# Minibinder replacements at the surface of ribosomal protein bS6

The binder covers a face of the target's β-sheet, the loops beside it and a helix that follows the last strand. This surface mixes methionine, leucine and tyrosine side chains with charged residues and exposed backbone. The target is small ribosomal subunit protein bS6 from Cyanobacteriota, and the binder is a 63-residue minibinder of two helices joined by a loop. All structures and binding outcomes here are computed, and none is measured.

Target sequence: MASPKRLYETMYILKPELAEQGLDEAVGKYQALLQEKEAEEITVQHRGKRRLAYSLGKYREGIYIQLNYLAPAGTVEAMEKVMRIDDNILRYLTMQTTAELLARAAAAPAEPPATERPRAEVPVRKPPEEVTMPEVAVVEA

Starting binder sequence: MSEEEREELEEELEELLEEFLRFLRFREIVDPDDKDMMEYFERLVKRQVALIIEMIKYIRENQ

Predicted structure:
């Protein structure tokens, strides 16, 4: 049965020593796997070596790689199977970026231009409307 | 919509919710002082919450 293709975003964290040698091979492995498994529109973002909030094993840093791709769900399962046993990968996460049913069912998404103002320039501010009383502050937040 | 379609949608919603929970645990690894990654994950939170809310609304309106 043909599975519908969906948009996915995978973030994975590589061992930090790969920054010196082997990074291209480690990243290319998953691009090639996605291509082999019928993924399309594959993009890769190298987000850099970064400190982690807590250790993963002996590692306090990791290299973040972001993949965006269009694929059937089976492709994600295959890739994550490989990632699960890959000694170079410290952590991984895959999320759908758009659910087909939501896009079809919801009113046309009113996607603002790419530079929508973040609702709170930093989301640490209190959100204005969930439990706040109807006061003038709703307008100023 | 049919009972089968509703059950399918509810399974998809459960998958989205499980993804969101895994996302929240994954986000804990991000250094809170890393402004770039924190901004990225904040946008992800907003995106995923919106998807979940719209899915819930769709299921409720089509019972």
């Amino acid at each position: 049965m043909a599975s519908p293709k969906r948009l996915y975003e995978t973030m994975y964290i590589l061992k930090p020593e790969l920054a010196e040698q082997g990074l291209d091979e480690a990243v290319g492995k998953y691009q090639a796997l996605l291509q082999e498994k019928e993924a399309e529109e594959i993009t890769v973002q190298h987000r850099g070596k970064r400190r982690l909030a807590y250790s993963l094993g002996k590692y306090r840093e990791g290299i973040y790689i972001q993949l965006n791709y269009l694929a059937p769900a089976g492709t994600v399962e295959a890739m994550e199977k490989v990632m699960r046993i890959d000694d170079n990968i410290l952590r991984y996460l895959t999320m759908q970026t758009t659910a087909e049913l939501l896009a079809r069912a919801a009113a046309a998404p009113a996607e603002p231009p790419a530079t929508e103002r973040p609702r709170a320039e930093v989301p640490v501010r209190k959100p204005p409307e969930e439990v706040t009383m109807p006061e003038v502050a709703v307008v100023e937040a | 919509m049919s009972e089968e379609e509703r059950e399918e949608l509810e399974e998809e919603l459960e998958e989205l919710l499980e993804e969101f929970l895994r996302f929240l645990r994954f986000r804990e690894i991000v250094d809170p002082d890393d402004k770039d990654m924190m901004e990225y994950f904040e946008r992800l939170v907003k995106r995923q919450v919106a998807l979940i809310i719209e899915m819930i609304k769709y299921i409720r309106e089509n019972q």

In the starting design, binder Phe23, Phe26 and Ile29 on helix 1 lie against mostly hydrophobic target side chains. Binder helix 2 runs from target Arg50 across the sheet to target Leu102 and Ala105. All replacements are in the binder. Each mutant is built from, and compared with, the working design, meaning the best design up to that point.

1. Predicted consequence of p.Glu12Asn + p.Phe20Tyr: strengthened binding. Binder Glu12 forms a salt bridge with target Arg6 and touches target Leu101, whereas the shorter, neutral Asn12 hydrogen-bonds to target Gln96. Binder Leu51 and Tyr58 also pick up contacts with target Thr98 and Leu101, respectively. Binder position 20 has no lasting contact with either ring, so Asn12 is the likelier contributor, though it is not tested alone. This mutant becomes the working design.

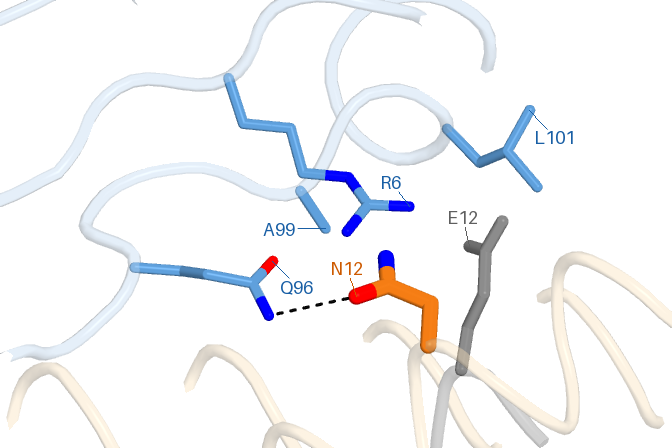
The p.Glu12Asn site, with the old side chain in gray, the new one in orange, and target Arg6, Gln96, Ala99 and Leu101 in blue. Only one of the repeated predictions is pictured each time, with dashes for its possible hydrogen bonds; the discussion ignores those that don't recur across predictions.

2. The p.Asn12Asp + p.Glu15Tyr change is predicted to hurt binding. Binder Asp12, lacking the amide's donor group, loses the hydrogen bond to target Gln96. Binder Tyr15 rests against that glutamine but gives up the salt bridge from Glu15 to target Arg6. The binder moves, and its Leu16 and Glu19 lose contacts with target Gln96, suggesting a disturbed polar network. Neither replacement is kept.

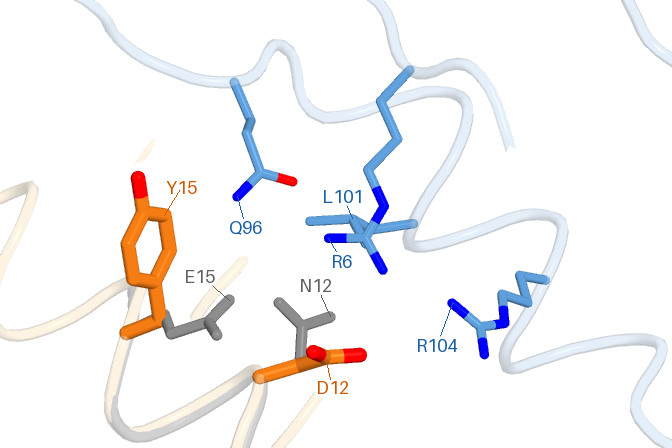
The p.Asn12Asp + p.Glu15Tyr sites near target Arg6, Gln96, Leu101 and Arg104, with the old binder overlaid on the new pose.

3. The p.Tyr40Trp + p.Leu44Ile + p.Val45Lys mutant's engagement with the target is predicted to intensify. Binder Trp40 gives up the tyrosine's hydrogen bond to target Glu9 but stays against target Met11, Arg47 and Gln66. Binder Ile44 settles onto target Met11 and Met95, where leucine only grazes the surface, and binder Phe41 also reaches target Met11 as the pose adjusts. Binder position 45 stays off the interface. Better hydrophobic coverage of the methionines plausibly outweighs the lost bond, though no single replacement can be credited. All three enter the working design.

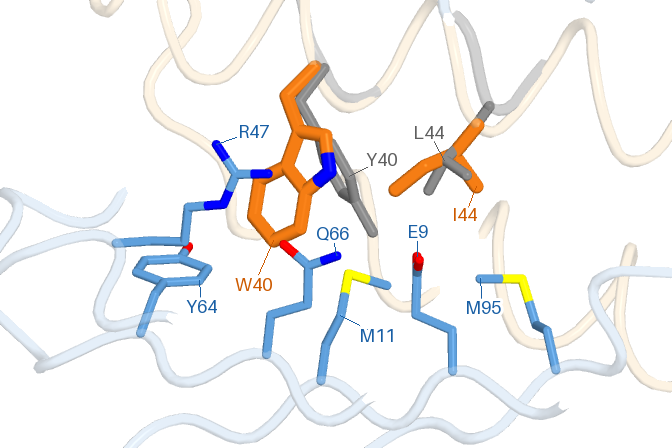
The p.Tyr40Trp + p.Leu44Ile sites among target Glu9, Met11, Arg47, Gln66 and Met95, with the old binder overlaid on the new pose.

4. In terms of predicted binding, p.Glu19Val + p.Phe23Met + p.Arg43Lys is a step backward from the working design. Binder Glu19 hydrogen-bonds to both backbone and side chain of target Gln96, which valine's side chain cannot do. Binder Met23 still touches target Leu93 and Met95, and binder Lys43 avoids the close approach of Arg43 to the like-charged target Arg47. The lost hydrogen bonds therefore seem the likeliest cost. The mutant is dropped.

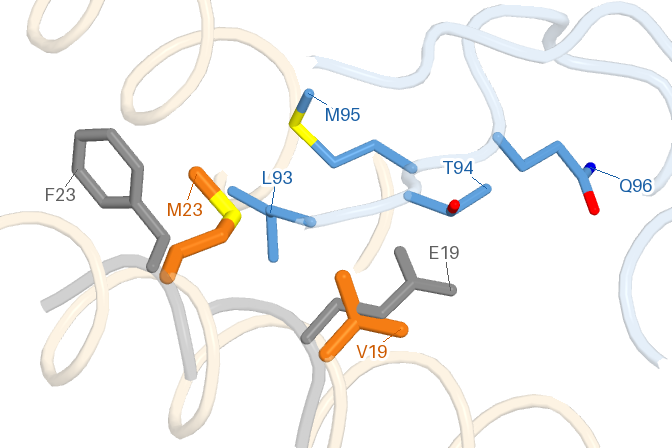
The p.Glu19Val + p.Phe23Met sites beside target Leu93, Thr94, Met95 and Gln96.

5. Predicted consequence of p.Glu19Gln + p.Glu42Arg + p.Gln48Asn: greatly weakened binding. Binder Gln19 retains the bond to the backbone of target Gln96 but not to its side chain. Binder Asn48, a methylene shorter than glutamine, loses its own bond to that backbone, while binder position 42 remains without a partner. Binder Phe41 and Ile44 also slip off target Met11. Reach toward the target backbone may help seat helix 2. The working design stands.

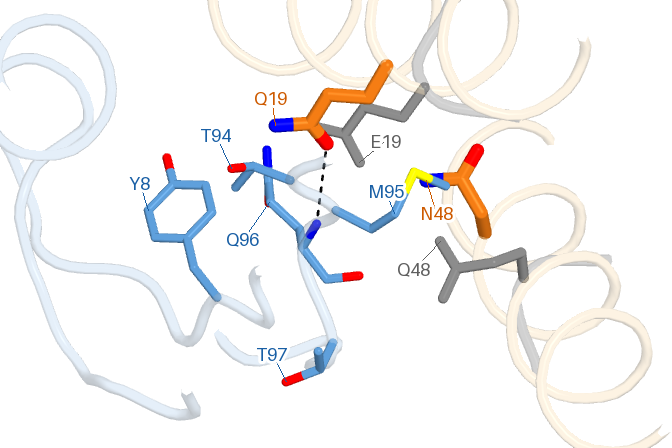
The p.Glu19Gln + p.Gln48Asn sites with target Tyr8, Thr94, Met95, Gln96 and Thr97.

6. The p.Leu21Arg + p.Gln48Asn change is expected to hurt binding severely. Binder Asn48 again touches target Met95 without bonding to the backbone of target Gln96, and the start of binder helix 1 loses contacts. The repeat points to side-chain length at binder position 48. Binder position 21 has no stable target contact before or after, although an effect on the fold is possible. Neither replacement is carried forward.

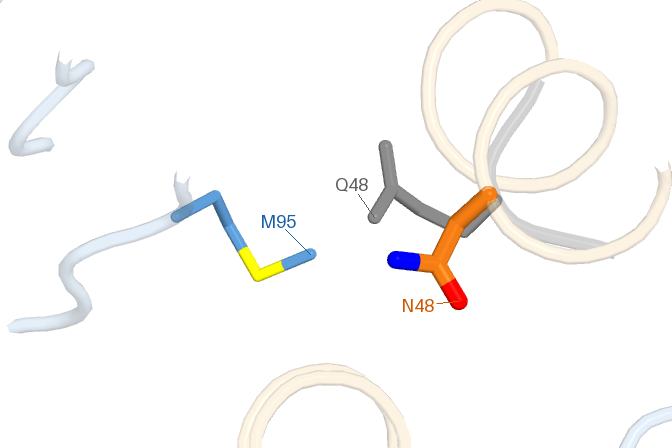
The p.Gln48Asn site beside target Met95, with the old binder overlaid on the new pose.

7. The p.Phe23His + p.Glu42Arg mutant's modelled engagement with the target fades sharply. Binder Phe23 spans target Leu93 and Met95, but the smaller, more polar histidine reaches only the methionine. Binder Asn12 and Glu15 also lose their bonds to target Gln96. With binder position 42 off the interface, a poor match between imidazole and this nonpolar patch is the simplest reading. The mutant is set aside.

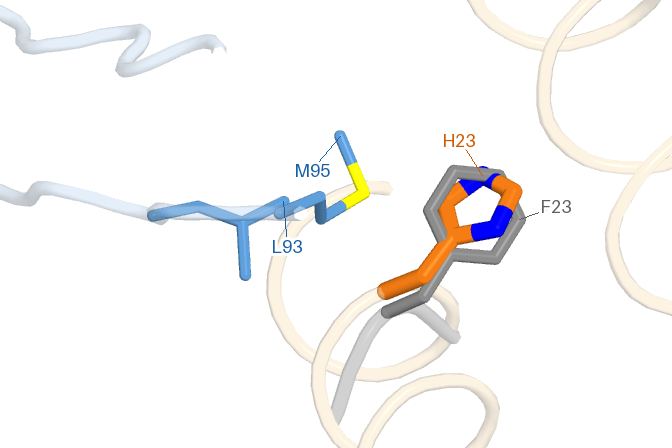
The p.Phe23His site at target Leu93 and Met95, with the old binder overlaid on the new pose.

8. In terms of predicted binding, p.Glu15Arg + p.Glu19Tyr + p.Ile29Pro is a large step backward. Charge reversal at binder position 15 removes the salt bridge to target Arg6, and binder Tyr19 lies against target Gln96 without the glutamate's hydrogen bonds. Binder Pro29 preserves the main-chain bond to target Ala53 but loses isoleucine's contacts with target Ile13 and Leu52. Any of these losses could contribute, and the working design is unchanged.

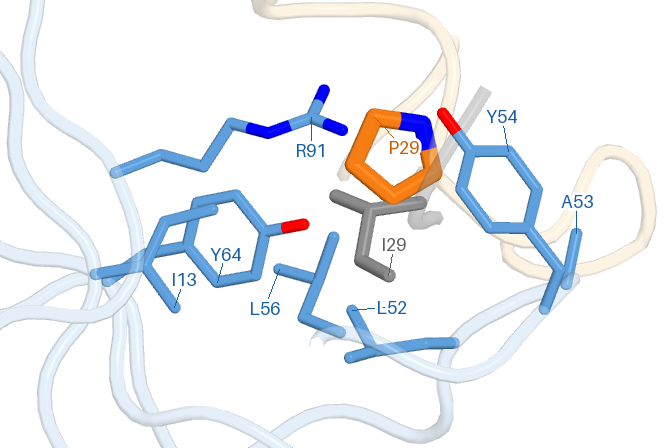
The p.Ile29Pro site among target Ile13, Leu52, Ala53, Tyr54 and Leu56.

9. Computed consequence of p.Lys46Phe + p.Tyr58Trp + p.Glu61Lys: weakened binding. Binder Tyr58 sits against target Leu102 and Ala105, whereas tryptophan finds no stable contact there. Binder positions 46 and 61 have none in either form. The larger ring may fit the target helix less well, so aromatic character alone appears insufficient. The replacements are discarded.

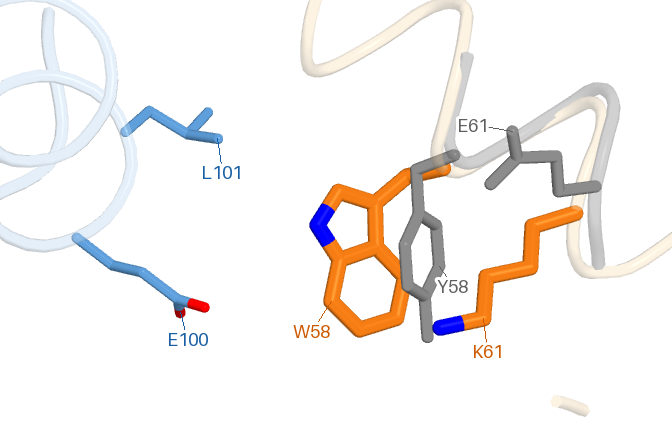
The p.Tyr58Trp + p.Glu61Lys sites with target Glu100 and Leu101, the old binder overlaid on the new pose.

10. The p.Leu16Pro + p.Glu19Gln + p.Glu28Arg change is predicted to hurt binding badly. Binder Pro16 loses leucine's contact with target Gln96 and, having no backbone NH, may distort helix 1. Binder Gln19 again bonds to the backbone of target Gln96 but not its side chain. Binder position 28 only skims target Ala53 and Tyr54 with either charge, making it the weakest suspect. The mutant is not kept.

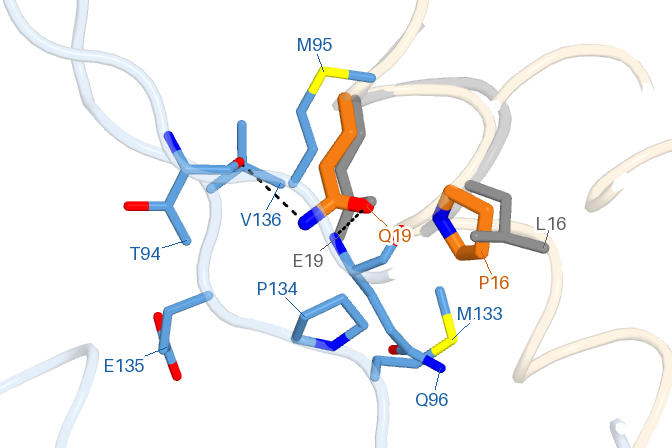
The p.Leu16Pro + p.Glu19Gln sites with target Thr94 to Gln96 and Met133 to Val136, the old binder overlaid on the new pose.

11. The p.Leu9Ser + p.Met37Leu mutant's engagement with the target is expected to fade. Small, polar binder Ser9 loses leucine's hydrophobic contact with target Leu101, and nearby binder Glu8 and Asn12 lose their partners too. Binder Leu37 touches target Arg50 and Tyr64 just as methionine does, so a loosened start of helix 1 is the more plausible cause. The working design stays.

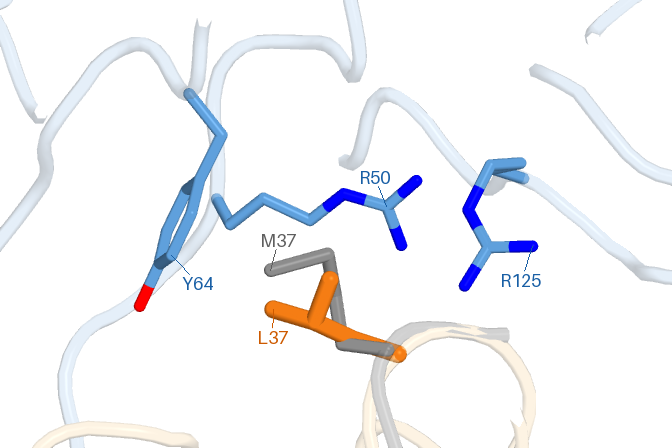
The p.Met37Leu site with target Arg50, Tyr64 and Arg125, the old binder overlaid on the new pose.

12. In terms of computed binding, p.Asp31Glu + p.Arg47His falls far behind the working design. Binder Asp31 forms a salt bridge with target Arg51 that the longer glutamate fails to maintain. Binder Arg47 pairs with target Glu9, while the shorter, mostly neutral histidine lies against target Leu101 instead. Both charge and geometry probably matter, but the two effects cannot be separated. Both replacements are dropped.

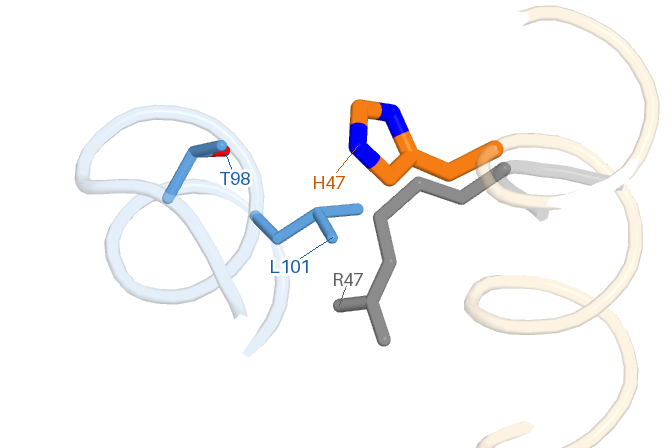
The p.Arg47His site near target Thr98 and Leu101, with the old binder overlaid on the new pose.

13. Predicted consequence of p.Arg22Lys + p.Arg47Val + p.Ile53Val: much weaker binding. Binder Val47 retains contact with target Thr97 but cannot pair with target Glu9. The other replacements are conservative and make little or no target contact, which again implicates that missing pair. New salt bridges from binder Asp36 to target Arg47 and Arg50 apparently do not compensate. The mutant is rejected.

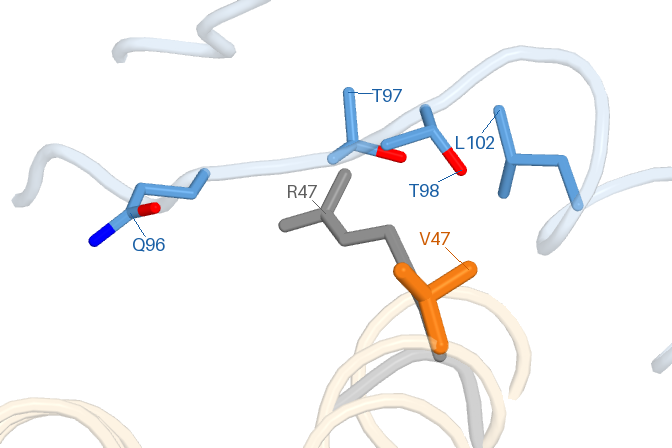
The p.Arg47Val site with target Gln96, Thr97, Thr98 and Leu102, the old binder overlaid on the new pose.

14. The p.Glu8Ile + p.Lys46Met + p.Leu51Tyr change hurts modelled binding. Binder Tyr51 keeps leucine's contacts with target Thr97 and Thr98 and adds target Gln96 and Leu101. However, binder Ile8 loses the salt bridge to target Arg104, which pairs with binder Glu54 instead, and binder Leu9 and Asn12 leave target Leu101. Binder position 46 stays uninvolved. The gains on helix 2 may come at the expense of helix 1. Nothing is carried forward.

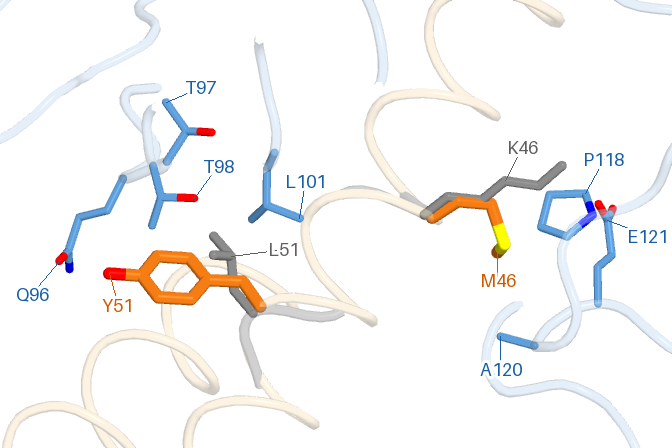
The p.Lys46Met + p.Leu51Tyr sites with target Gln96 to Thr98, Leu101 and Pro118, the old binder overlaid on the new pose.

15. The p.Glu19Ala + p.Phe23Pro + p.Leu51Met mutant's predicted engagement with the target fades steeply. Binder Ala19 loses the glutamate's hold on target Met95 and Gln96. Binder Pro23 no longer reaches target Leu93 and may bend helix 1, while binder Met51 trades target Thr97 for Leu101. The helix 1 replacements look the more damaging, though neither is isolated. The working design is retained.

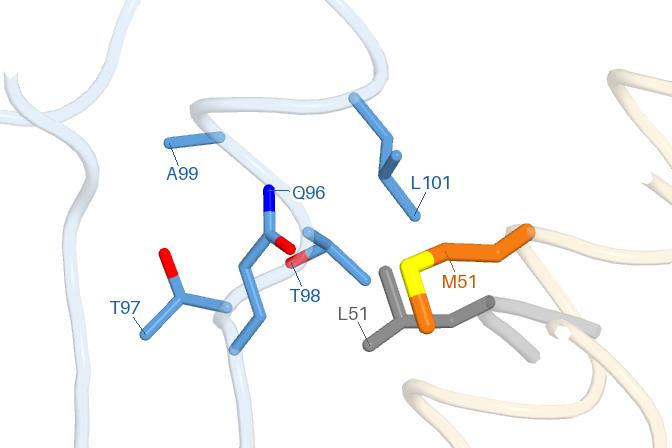
The p.Leu51Met site beside target Gln96, Thr97, Thr98, Ala99 and Leu101.

16. In terms of expected binding, p.Asp36Glu + p.Ile53Leu + p.Tyr58Leu is a step backward. Binder Glu36 forms a salt bridge with target Arg50, which aspartate only brushes, and binder position 53 stays clear of the target. Binder Leu58 loses tyrosine's contacts with target Leu102 and Ala105, and binder Met55 also leaves that leucine. As in mutant 9, lost packing against the target helix may be responsible. The mutant is dropped.

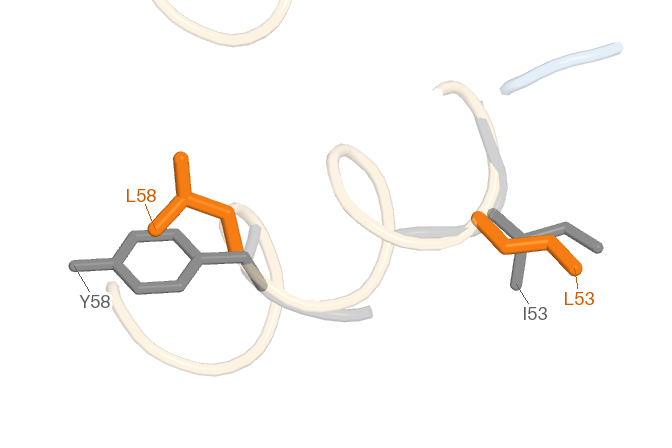
The p.Ile53Leu + p.Tyr58Leu sites, with the old binder overlaid on the new pose and no target residue near enough to draw.

17. Modelled consequence of p.Glu8Lys + p.Gln48Asn + p.Ile53Lys: greatly weakened binding. Binder Lys8 has the same charge as target Arg104, so the glutamate's salt bridge disappears. Binder Asn48 again misses the backbone of target Gln96 and now scarcely meets target Met95. Binder position 53 has no steady partner either way. Every mutant carrying Asn48 fares much worse, which supports a role for glutamine's reach without proving it. These replacements are not kept.

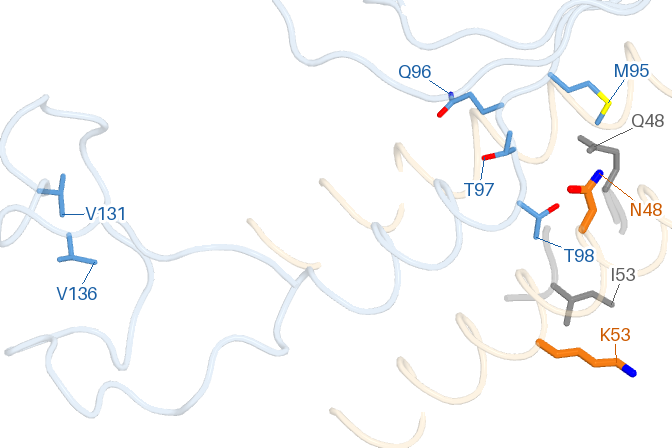
The p.Gln48Asn + p.Ile53Lys sites with target Met95 to Thr98, Val131 and Val136.

18. The p.Phe23Val + p.Arg47Gln + p.Glu61Lys change is predicted to hurt binding greatly. Binder Val23 hardly reaches target Leu93 and Met95, which phenylalanine covers. Binder Gln47 hydrogen-bonds to target Thr98 in place of arginine's salt bridge to target Glu9, and binder position 61 remains out of contact. Lost packing and lost charge pairing probably both contribute. The working design stands.

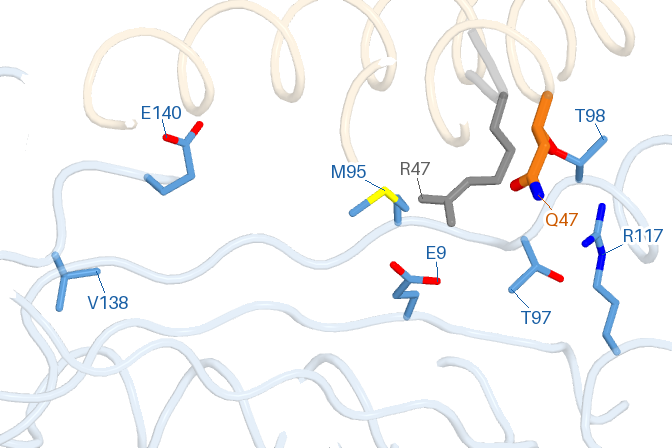
The p.Arg47Gln site with target Glu9, Met95, Thr97 and Thr98.

The best design overall is mutant 3, which carries p.Glu12Asn + p.Phe20Tyr + p.Tyr40Trp + p.Leu44Ile + p.Val45Lys relative to the start. It is predicted to bind better than the starting design, and its interface is modelled with confidence.

Final binder sequence: MSEEEREELEENLEELLEEYLRFLRFREIVDPDDKDMMEWFERIKKRQVALIIEMIKYIRENQ

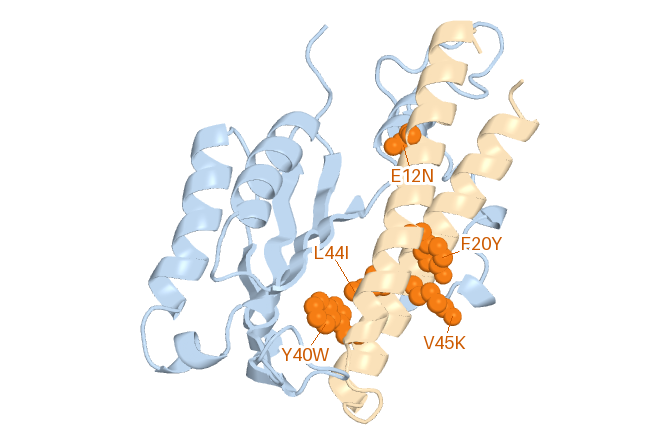
The whole final complex, with the target in pale blue, the binder in pale orange and the side chains that differ from the start as orange spheres.

The predictions favor a binder that covers the target's sheet with nonpolar side chains. Binder Phe23 lies over target Leu93 and Met95, binder Phe26, Trp40, Phe41 and Ile44 gather around target Met11, and binder Ile29 meets the target loop from Leu52 to Leu56. Against the target helix, they favor binder Leu9, Met55 and Tyr58.

The favored polar residues have a particular reach and charge. Binder Asn12, Glu15, Glu19 and Gln48 hydrogen-bond to target Gln96, and binder Arg47 pairs with target Glu9. Acidic binder residues at positions 8, 15, 31, 33 and 34 meet the target's arginines.

Because replacements come in groups, each positional preference is an inference. With that limit, the predictions argue against shortening binder Gln48, removing the charge of binder Arg47 or Glu19, shrinking binder Phe23, swapping binder Tyr58 for tryptophan or leucine, and placing proline in helix 1. They also disfavor new contacts at the rim that come at the cost of established ones.